# An antibody Fv against a phage tail assembly protein

The starting design was an antibody Fv whose heavy chain loops lay across the helices and C-terminal tail of a phage tail assembly protein from Betaproteobacteria.

Target sequence: MTKITLKKPIKTPSGEVKAITLTREPTRRDLKAAQQITSNEEDQVWHMICSLSAEKLTIEDTEELTLADMRQVMDTFRKVSGLGD

Starting design: VH: EVQLVESGGGVVQPGRSLRLSCAASGFRLFFFDMHWVRQAPGKGLEWVAVILAYIDKSYYADSVKGRFTISRDNSKSTLYLQMNNLRAEDTAVYYCARPKAGDDPEYWNIIKGLEYWGQGTLVTVSS VL: QSVLTQPPSVSAAPGQKVTISCSGSSSNIGADYVSWYQQLPGTAPKLLIYDNNKRLSGIPDRFSGSKSGTSATLGITGLQTGDEADYYCGTWDDSLNTFVFGGGTKLTVL

Here is the predicted structure of the unmutated complex.
Amino acid sequence: MTKITLKKPIKTPSGEVKAITLTREPTRRDLKAAQQITSNEEDQVWHMICSLSAEKLTIEDTEELTLADMRQVMDTFRKVSGLGD
Amino acid sequence: EVQLVESGGGVVQPGRSLRLSCAASGFRLFFFDMHWVRQAPGKGLEWVAVILAYIDKSYYADSVKGRFTISRDNSKSTLYLQMNNLRAEDTAVYYCARPKAGDDPEYWNIIKGLEYWGQGTLVTVSS
Amino acid sequence: QSVLTQPPSVSAAPGQKVTISCSGSSSNIGADYVSWYQQLPGTAPKLLIYDNNKRLSGIPDRFSGSKSGTSATLGITGLQTGDEADYYCGTWDDSLNTFVFGGGTKLTVL
Repeated sequence: MTKITLKKPIKTPSGEVKAITLTREPTRRDLKAAQQITSNEEDQVWHMICSLSAEKLTIEDTEELTLADMRQVMDTFRKVSGLGD
Repeated sequence: EVQLVESGGGVVQPGRSLRLSCAASGFRLFFFDMHWVRQAPGKGLEWVAVILAYIDKSYYADSVKGRFTISRDNSKSTLYLQMNNLRAEDTAVYYCARPKAGDDPEYWNIIKGLEYWGQGTLVTVSS
Repeated sequence: QSVLTQPPSVSAAPGQKVTISCSGSSSNIGADYVSWYQQLPGTAPKLLIYDNNKRLSGIPDRFSGSKSGTSATLGITGLQTGDEADYYCGTWDDSLNTFVFGGGTKLTVL
């Protein structure tokens, strides 16, 4: 379980989100599910992040991240998943 | 192992165009900023461009701005440098480079040291 | 004239110590992390030091980096003939929105 505290909280329909919590490591099943949704690698990663999030984020919610927070979230996902290796 | 291999260099006349490629292996290109750096014969290193991970935001040295375009194709694990309106002063060995992965995932840092370099590809702009 | 200024050359005998300076400004060295590169003749550059003073894995501890104000320094102790190379500092410049290298320093081991 890895928590990413946002520098600028985002507003969603269900309330303010101050952190993104990845509840577990992504699996091969998670990757396959994302690949069935889209062929775009960035979108696949966001689908996985959202599905792993304790905050139950939607793809639309992630569009409200600042670029700095987006980069922090993506770098953390790379480290947790090993997919950058 | 991480490897970067440049290709596409050659001899071209001034005013022409050339596209360089950098084949990346041993890592997923999507997750890393990628740089081009050049070195004119007998001269020092000159940074050329970077494309940021994730969002395809790019920055350029003033000497190439408006003439060169950095891009990438993550599905092919390939970085590109499109060089238009080439000049004699563009003659150089061109390297692609990947920065060190960050030690602190809480902070973005475009300025990490350039850890991996290709062997370079020579571009000669000559009449 | 490089944005980052390095001495064109330095020299010392085997076993001695040298320092290579890199002078910049508040918009580059004063604001951003410095990295150092070694380039042996006919080869691609090799990262030695990142984040001002951290050695890359596999780099001997006789290489060190430091930063004070708008200047950075590479230190090399126990000089070996294999250290004969060009050395570059590099950092981001907030004013230019570019990465910049120093002009390079040729180290000769006599």

All structures and outcomes described here were computed, and none was measured. Residues are numbered sequentially along each chain, without an antibody numbering scheme.

In CDR-H1, heavy R28 formed a salt bridge with target E41, heavy F30, F31 and F32 covered the helices and tail, and heavy D33 paired with target R71. From CDR-H2, heavy Y54 and I55 met the helix carrying target M70, while heavy W108 in CDR-H3 leaned on target R71. Each candidate was compared with the working design, meaning the best so far.

## The CDR-H1 rings at the target's tail

Heavy F32T was predicted to bind worse. The phenylalanine had rested against target R78 and G84, and with threonine the complex could not be modelled reliably. A short, branched side chain probably could not replace the ring's broad surface.

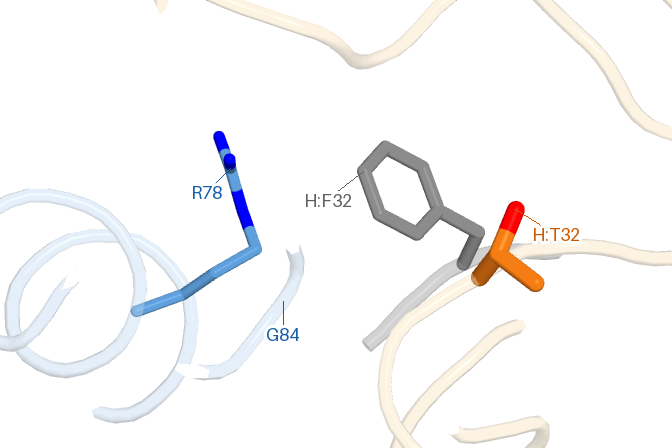
Heavy F32T beside target R78 and G84, with the old side chain in gray, the new one in orange and target residues in blue. Throughout, dashed lines are the polar contacts of just the one model drawn; the text follows the consensus of the predictions, so the two can differ.

Next door, heavy F31Y was expected to hurt badly. The original ring had nestled among target F77, R78, L83 and G84, and the tyrosine version found no convincing placement. This largely nonpolar niche may have offered the added hydroxyl neither room nor a hydrogen-bond partner.

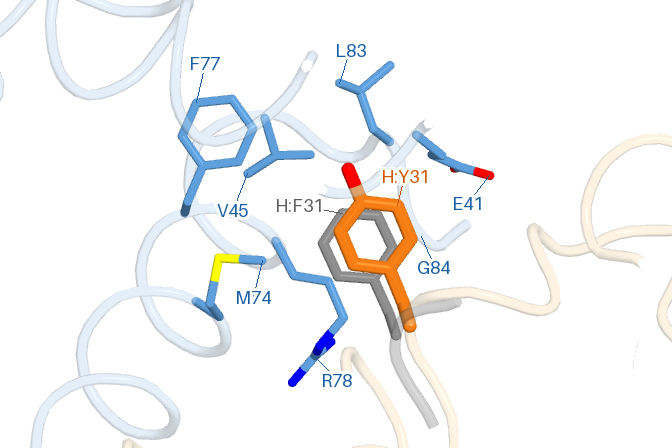
Heavy F31Y among target residues including F77, R78, L83 and G84.

## CDR-H3 and the rings against the helices

Heavy I110K, in CDR-H3, was predicted to bind far better and became the working design. Neither isoleucine nor lysine kept a consistent contact with the target, and elsewhere heavy Y54 stopped packing against target D75, so the contacts did not explain the gain. Lysine may have suited the loop's conformation or electrostatic surroundings better.

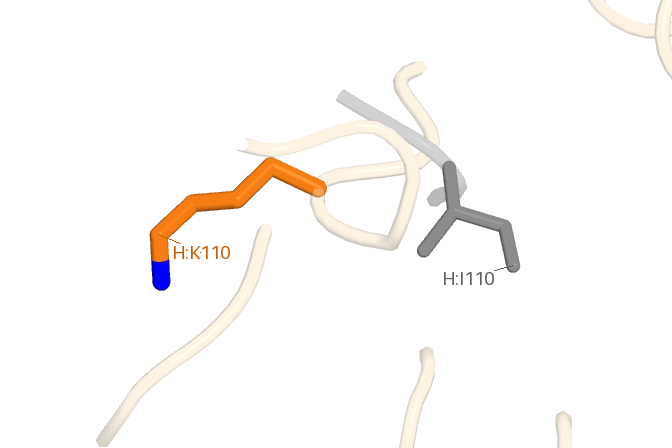
Heavy I110K, with the old binder overlaid on the new pose and no target residue near enough to draw.

The candidate with heavy F30L was expected to be a weaker binder. Phenylalanine had spanned target E41, E42, V45 and M74, whereas leucine reached only E41. Heavy Y54 regained its packing against target D75, but that apparently did not make up for the lost hydrophobic coverage.

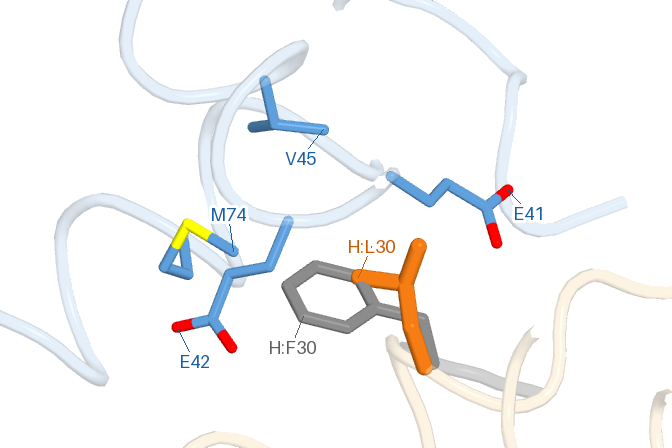
Heavy F30L with target E41, E42, V45 and M74.

In CDR-H2, heavy Y54R was predicted to be very harmful. Tyrosine had lain against target R71 and M74 and hydrogen-bonded to D75, while arginine left the binding mode uncertain. Although it could in principle pair with the aspartate, it removed the ring and may have put a positive charge too near target R71.

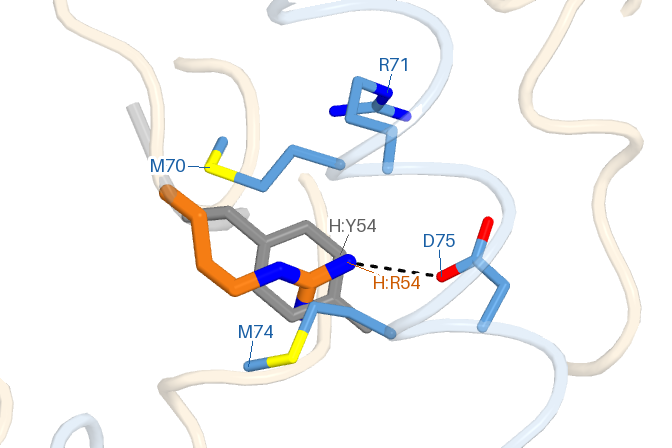
Heavy Y54R with target M70, R71, M74 and D75.

Heavy K110T was expected to hurt greatly, so the lysine stayed. Threonine likewise had no lasting contact with the target, and heavy I55 even gained packing against target L67. The contacts again gave no explanation, though lysine's advantage over both isoleucine and threonine suggested a preference for charge or an unbranched side chain.

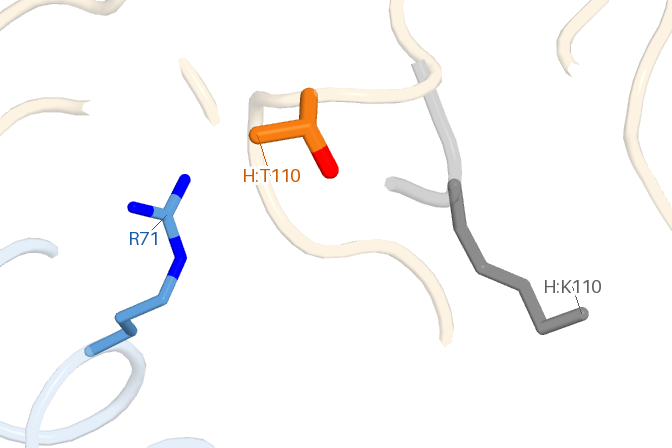
Heavy K110T near target R71, with the old binder overlaid on the new pose.

## Along CDR-H1

Heavy F30P was predicted to bind far worse. Without the ring that had covered target E41, E42, V45 and M74, no dependable arrangement of the complex emerged. Proline has little reach and restricts the backbone, and either property could have unsettled the loop.

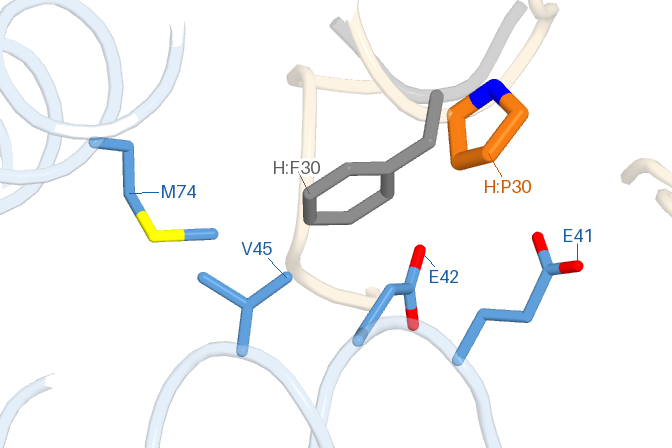
Heavy F30P with target E41, E42, V45 and M74.

Heavy F27E was expected to be a much weaker binder. Phenylalanine had only grazed target G84 and D85, and glutamate held no regular contact. Heavy Y54 and W108 gained packing against target D75 and A68, respectively, but heavy R28 lost its backbone hydrogen bond to target G84. A negative charge near the acidic tail may have shifted the loop.

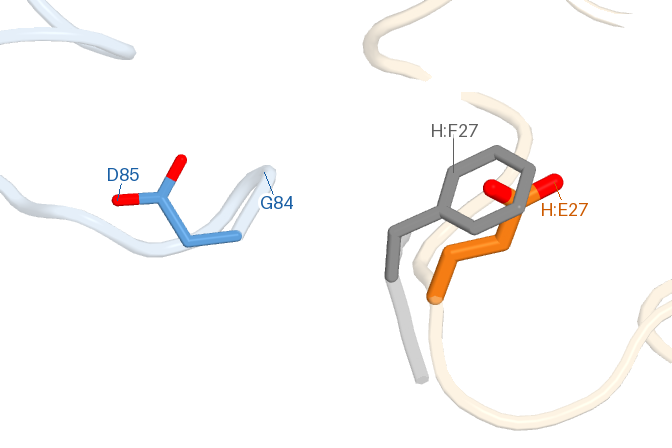
Heavy F27E beside target G84 and D85.

Heavy F30A was predicted to be very harmful. A methyl group replaced the side chain that had bridged from target E41, E42 and V45 to M74, and the Fv could no longer be placed with confidence. Together with leucine and proline, this pointed to a need for a large, flat surface here.

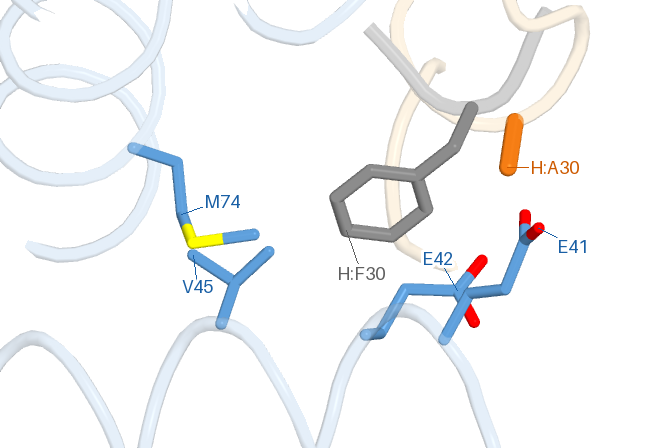
Heavy F30A with target E41, E42, V45 and M74.

The substitution heavy D33N was expected to hurt severely. Aspartate had formed a salt bridge with target R71, whereas asparagine made no persistent contact. A hydrogen bond from the heavy G102 backbone to target R78 also disappeared. Since the two side chains are similar in size, the missing charge was the likely cause.

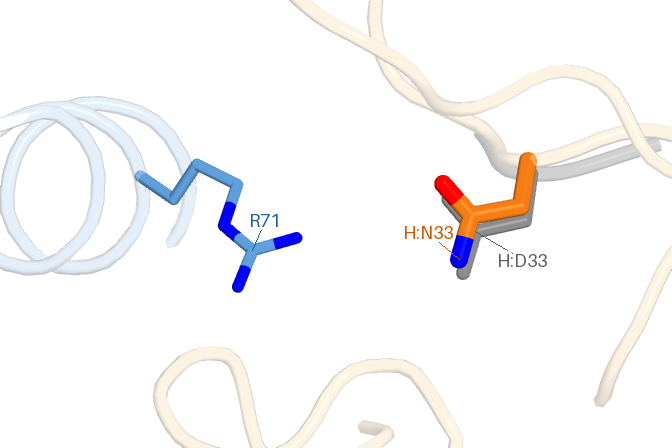
Heavy D33N with target R71.

With heavy R28S, the Fv was predicted to bind far worse. Arginine had paired with target E41, packed against L83 and hydrogen-bonded to its backbone, and made a main-chain hydrogen bond with G84. Serine merely brushed target E41 and L83. It seemed too short to tie helix and tail together, and new packing of heavy W108 against target A68 did not compensate.

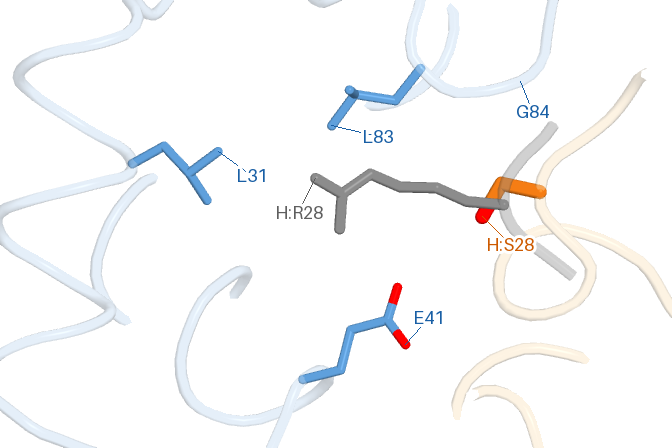
Heavy R28S with target L31, E41, L83 and G84.

## The polar contacts and their surroundings

Heavy Y54W was expected to be a much weaker binder. Tyrosine had combined packing against target R71 and M74 with a hydrogen bond to D75, and tryptophan yielded no trustworthy model of the complex. Aromatic character alone seemed insufficient, perhaps because the indole was bulkier and lacked the hydroxyl.

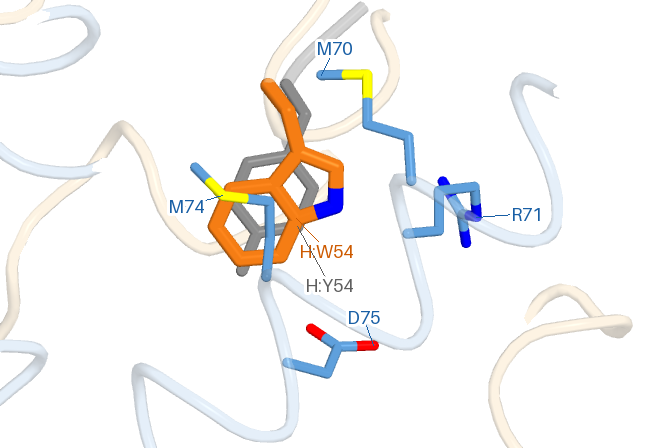
Heavy Y54W with target M70, R71, M74 and D75.

Heavy R28N was predicted to bind worse. Asparagine hydrogen-bonded to target E41, packed against G84 and kept the backbone bond there, while heavy W108 added contacts with target A68 and R71. However, the salt bridge and the hold on target L83 were gone. Retaining part of the network may explain why it cost less than serine.

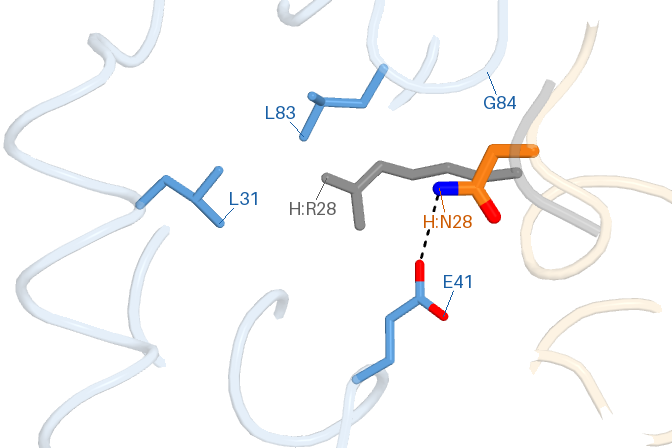
Heavy R28N with target L31, E41, L83 and G84.

In CDR-H3, heavy A101E was predicted to be very harmful. Alanine had scarcely reached target R78, whereas glutamate packed against it and formed a salt bridge. Meanwhile, heavy G102 lost its backbone hydrogen bond to that arginine, and heavy P105 lost its packing against target Q72. The new ion pair apparently came at the expense of the loop's existing fit.

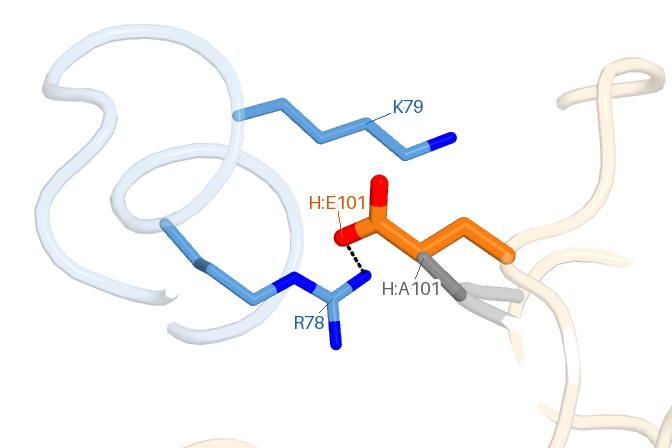
Heavy A101E with target R78 and K79.

Heavy F27L was expected to help and joined I110K in the working design. Like phenylalanine, leucine only skimmed target G84 and D85, but heavy F32 now packed against D85 as well. A smaller residue that remained hydrophobic, unlike the earlier glutamate, may have let CDR-H1 settle against the tail.

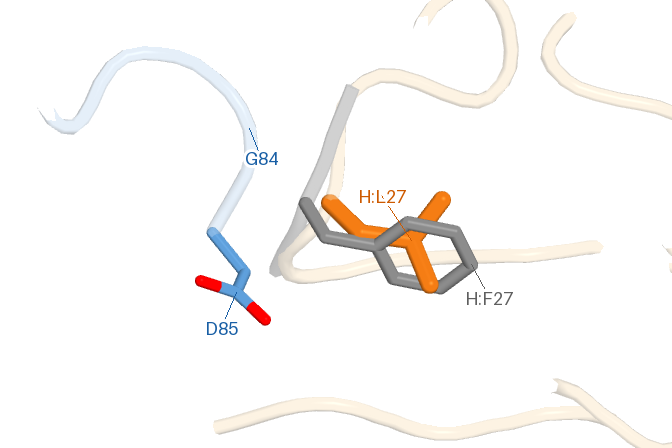
Heavy F27L beside target G84 and D85.

Heavy E106S, in CDR-H3, was predicted to be harmless but no improvement, and it was not kept. Glutamate had no stable partner on the target, and serine came just within reach of target K7. A salt bridge appeared between heavy D103 and target K79 without evident net benefit.

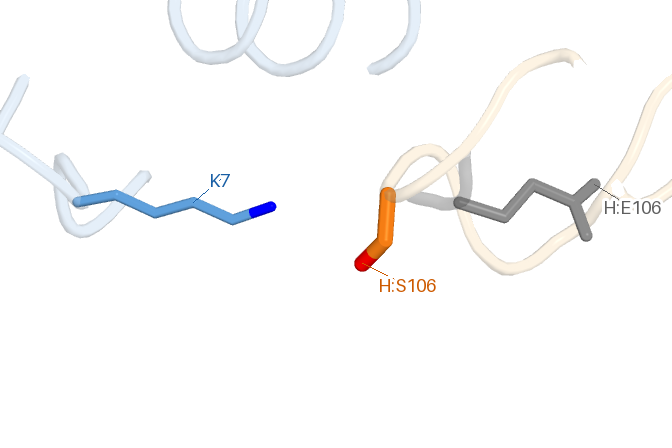
Heavy E106S near target K7.

Heavy Y54I was expected to hurt greatly. In the working design, tyrosine rested on target R71, M74 and D75 and hydrogen-bonded to the aspartate, while isoleucine gave no well-defined docking. With arginine and tryptophan also disfavored, the site appeared to need the ring and hydroxyl together.

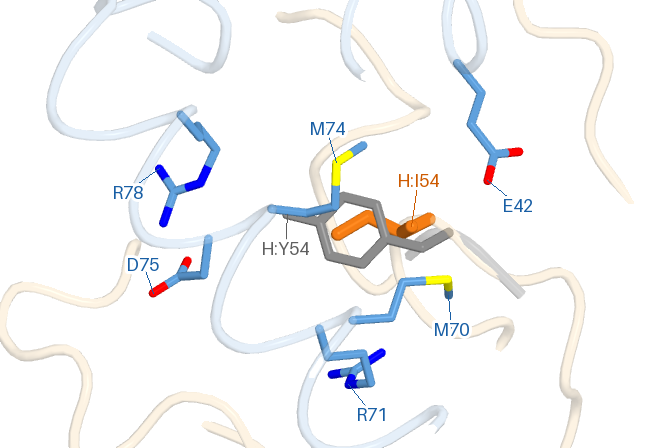
Heavy Y54I among target residues including M70, R71, M74 and D75.

Heavy L52E, also in CDR-H2, was predicted to bind better and was carried forward. Both leucine and glutamate made only glancing contact with target R71, so direct contacts did not account for the gain. An acid near that arginine may have improved charge complementarity without forming a salt bridge.

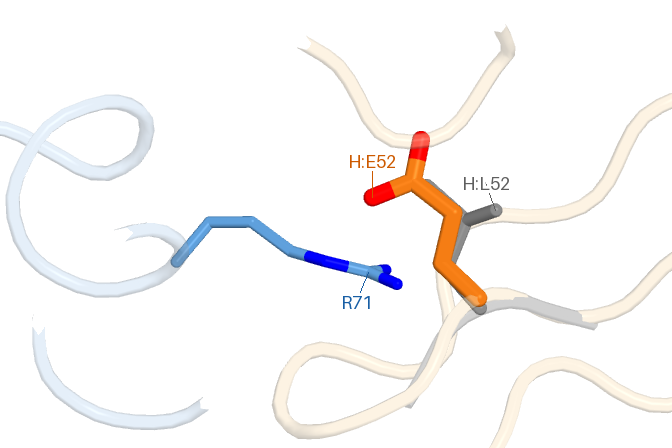
Heavy L52E near target R71.

## The whole interface

The best design carried heavy F27L+L52E+I110K and was predicted to bind far better than the start, with a confidently modelled interface.

Final design: VH: EVQLVESGGGVVQPGRSLRLSCAASGLRLFFFDMHWVRQAPGKGLEWVAVIEAYIDKSYYADSVKGRFTISRDNSKSTLYLQMNNLRAEDTAVYYCARPKAGDDPEYWNKIKGLEYWGQGTLVTVSS VL: QSVLTQPPSVSAAPGQKVTISCSGSSSNIGADYVSWYQQLPGTAPKLLIYDNNKRLSGIPDRFSGSKSGTSATLGITGLQTGDEADYYCGTWDDSLNTFVFGGGTKLTVL

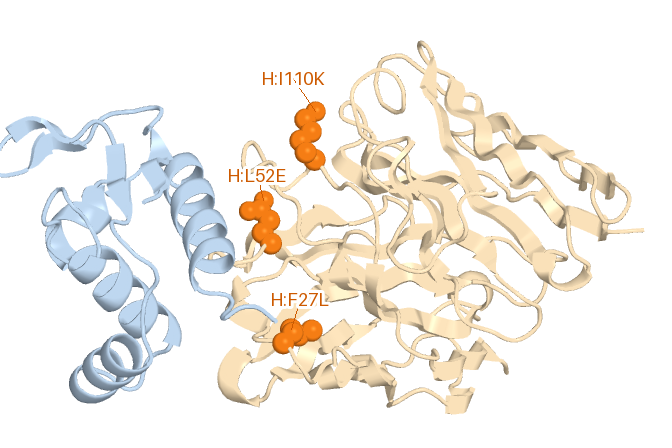
The whole final complex, with the target in pale blue, the binder in pale orange and the side chains of heavy F27L+L52E+I110K as orange spheres.

The predictions favored preserving the central contacts. Heavy F30 supplied a broad ring over target V45 and M74, heavy F31 fitted against target F77 and L83, and heavy F32 lay along target R78 and the tail. Heavy Y54 offered both a ring and a hydrogen bond to target D75. The preferred charges were a long, basic heavy R28 for target E41 and an acidic heavy D33 for target R71. Heavy I55 on target L67 and M70, heavy W108 on target R71, and a salt bridge from heavy R98 to target D85 completed the interface, though these positions were never varied.

The predicted gains came from positions with little or no direct contact: leucine at heavy 27, glutamate at heavy 52 and lysine at heavy 110. The predictions argued against shrinking or enlarging the central rings, neutralizing heavy R28 or D33, placing an acid at heavy 27, or adding a salt bridge at heavy 101 at the cost of existing CDR-H3 contacts.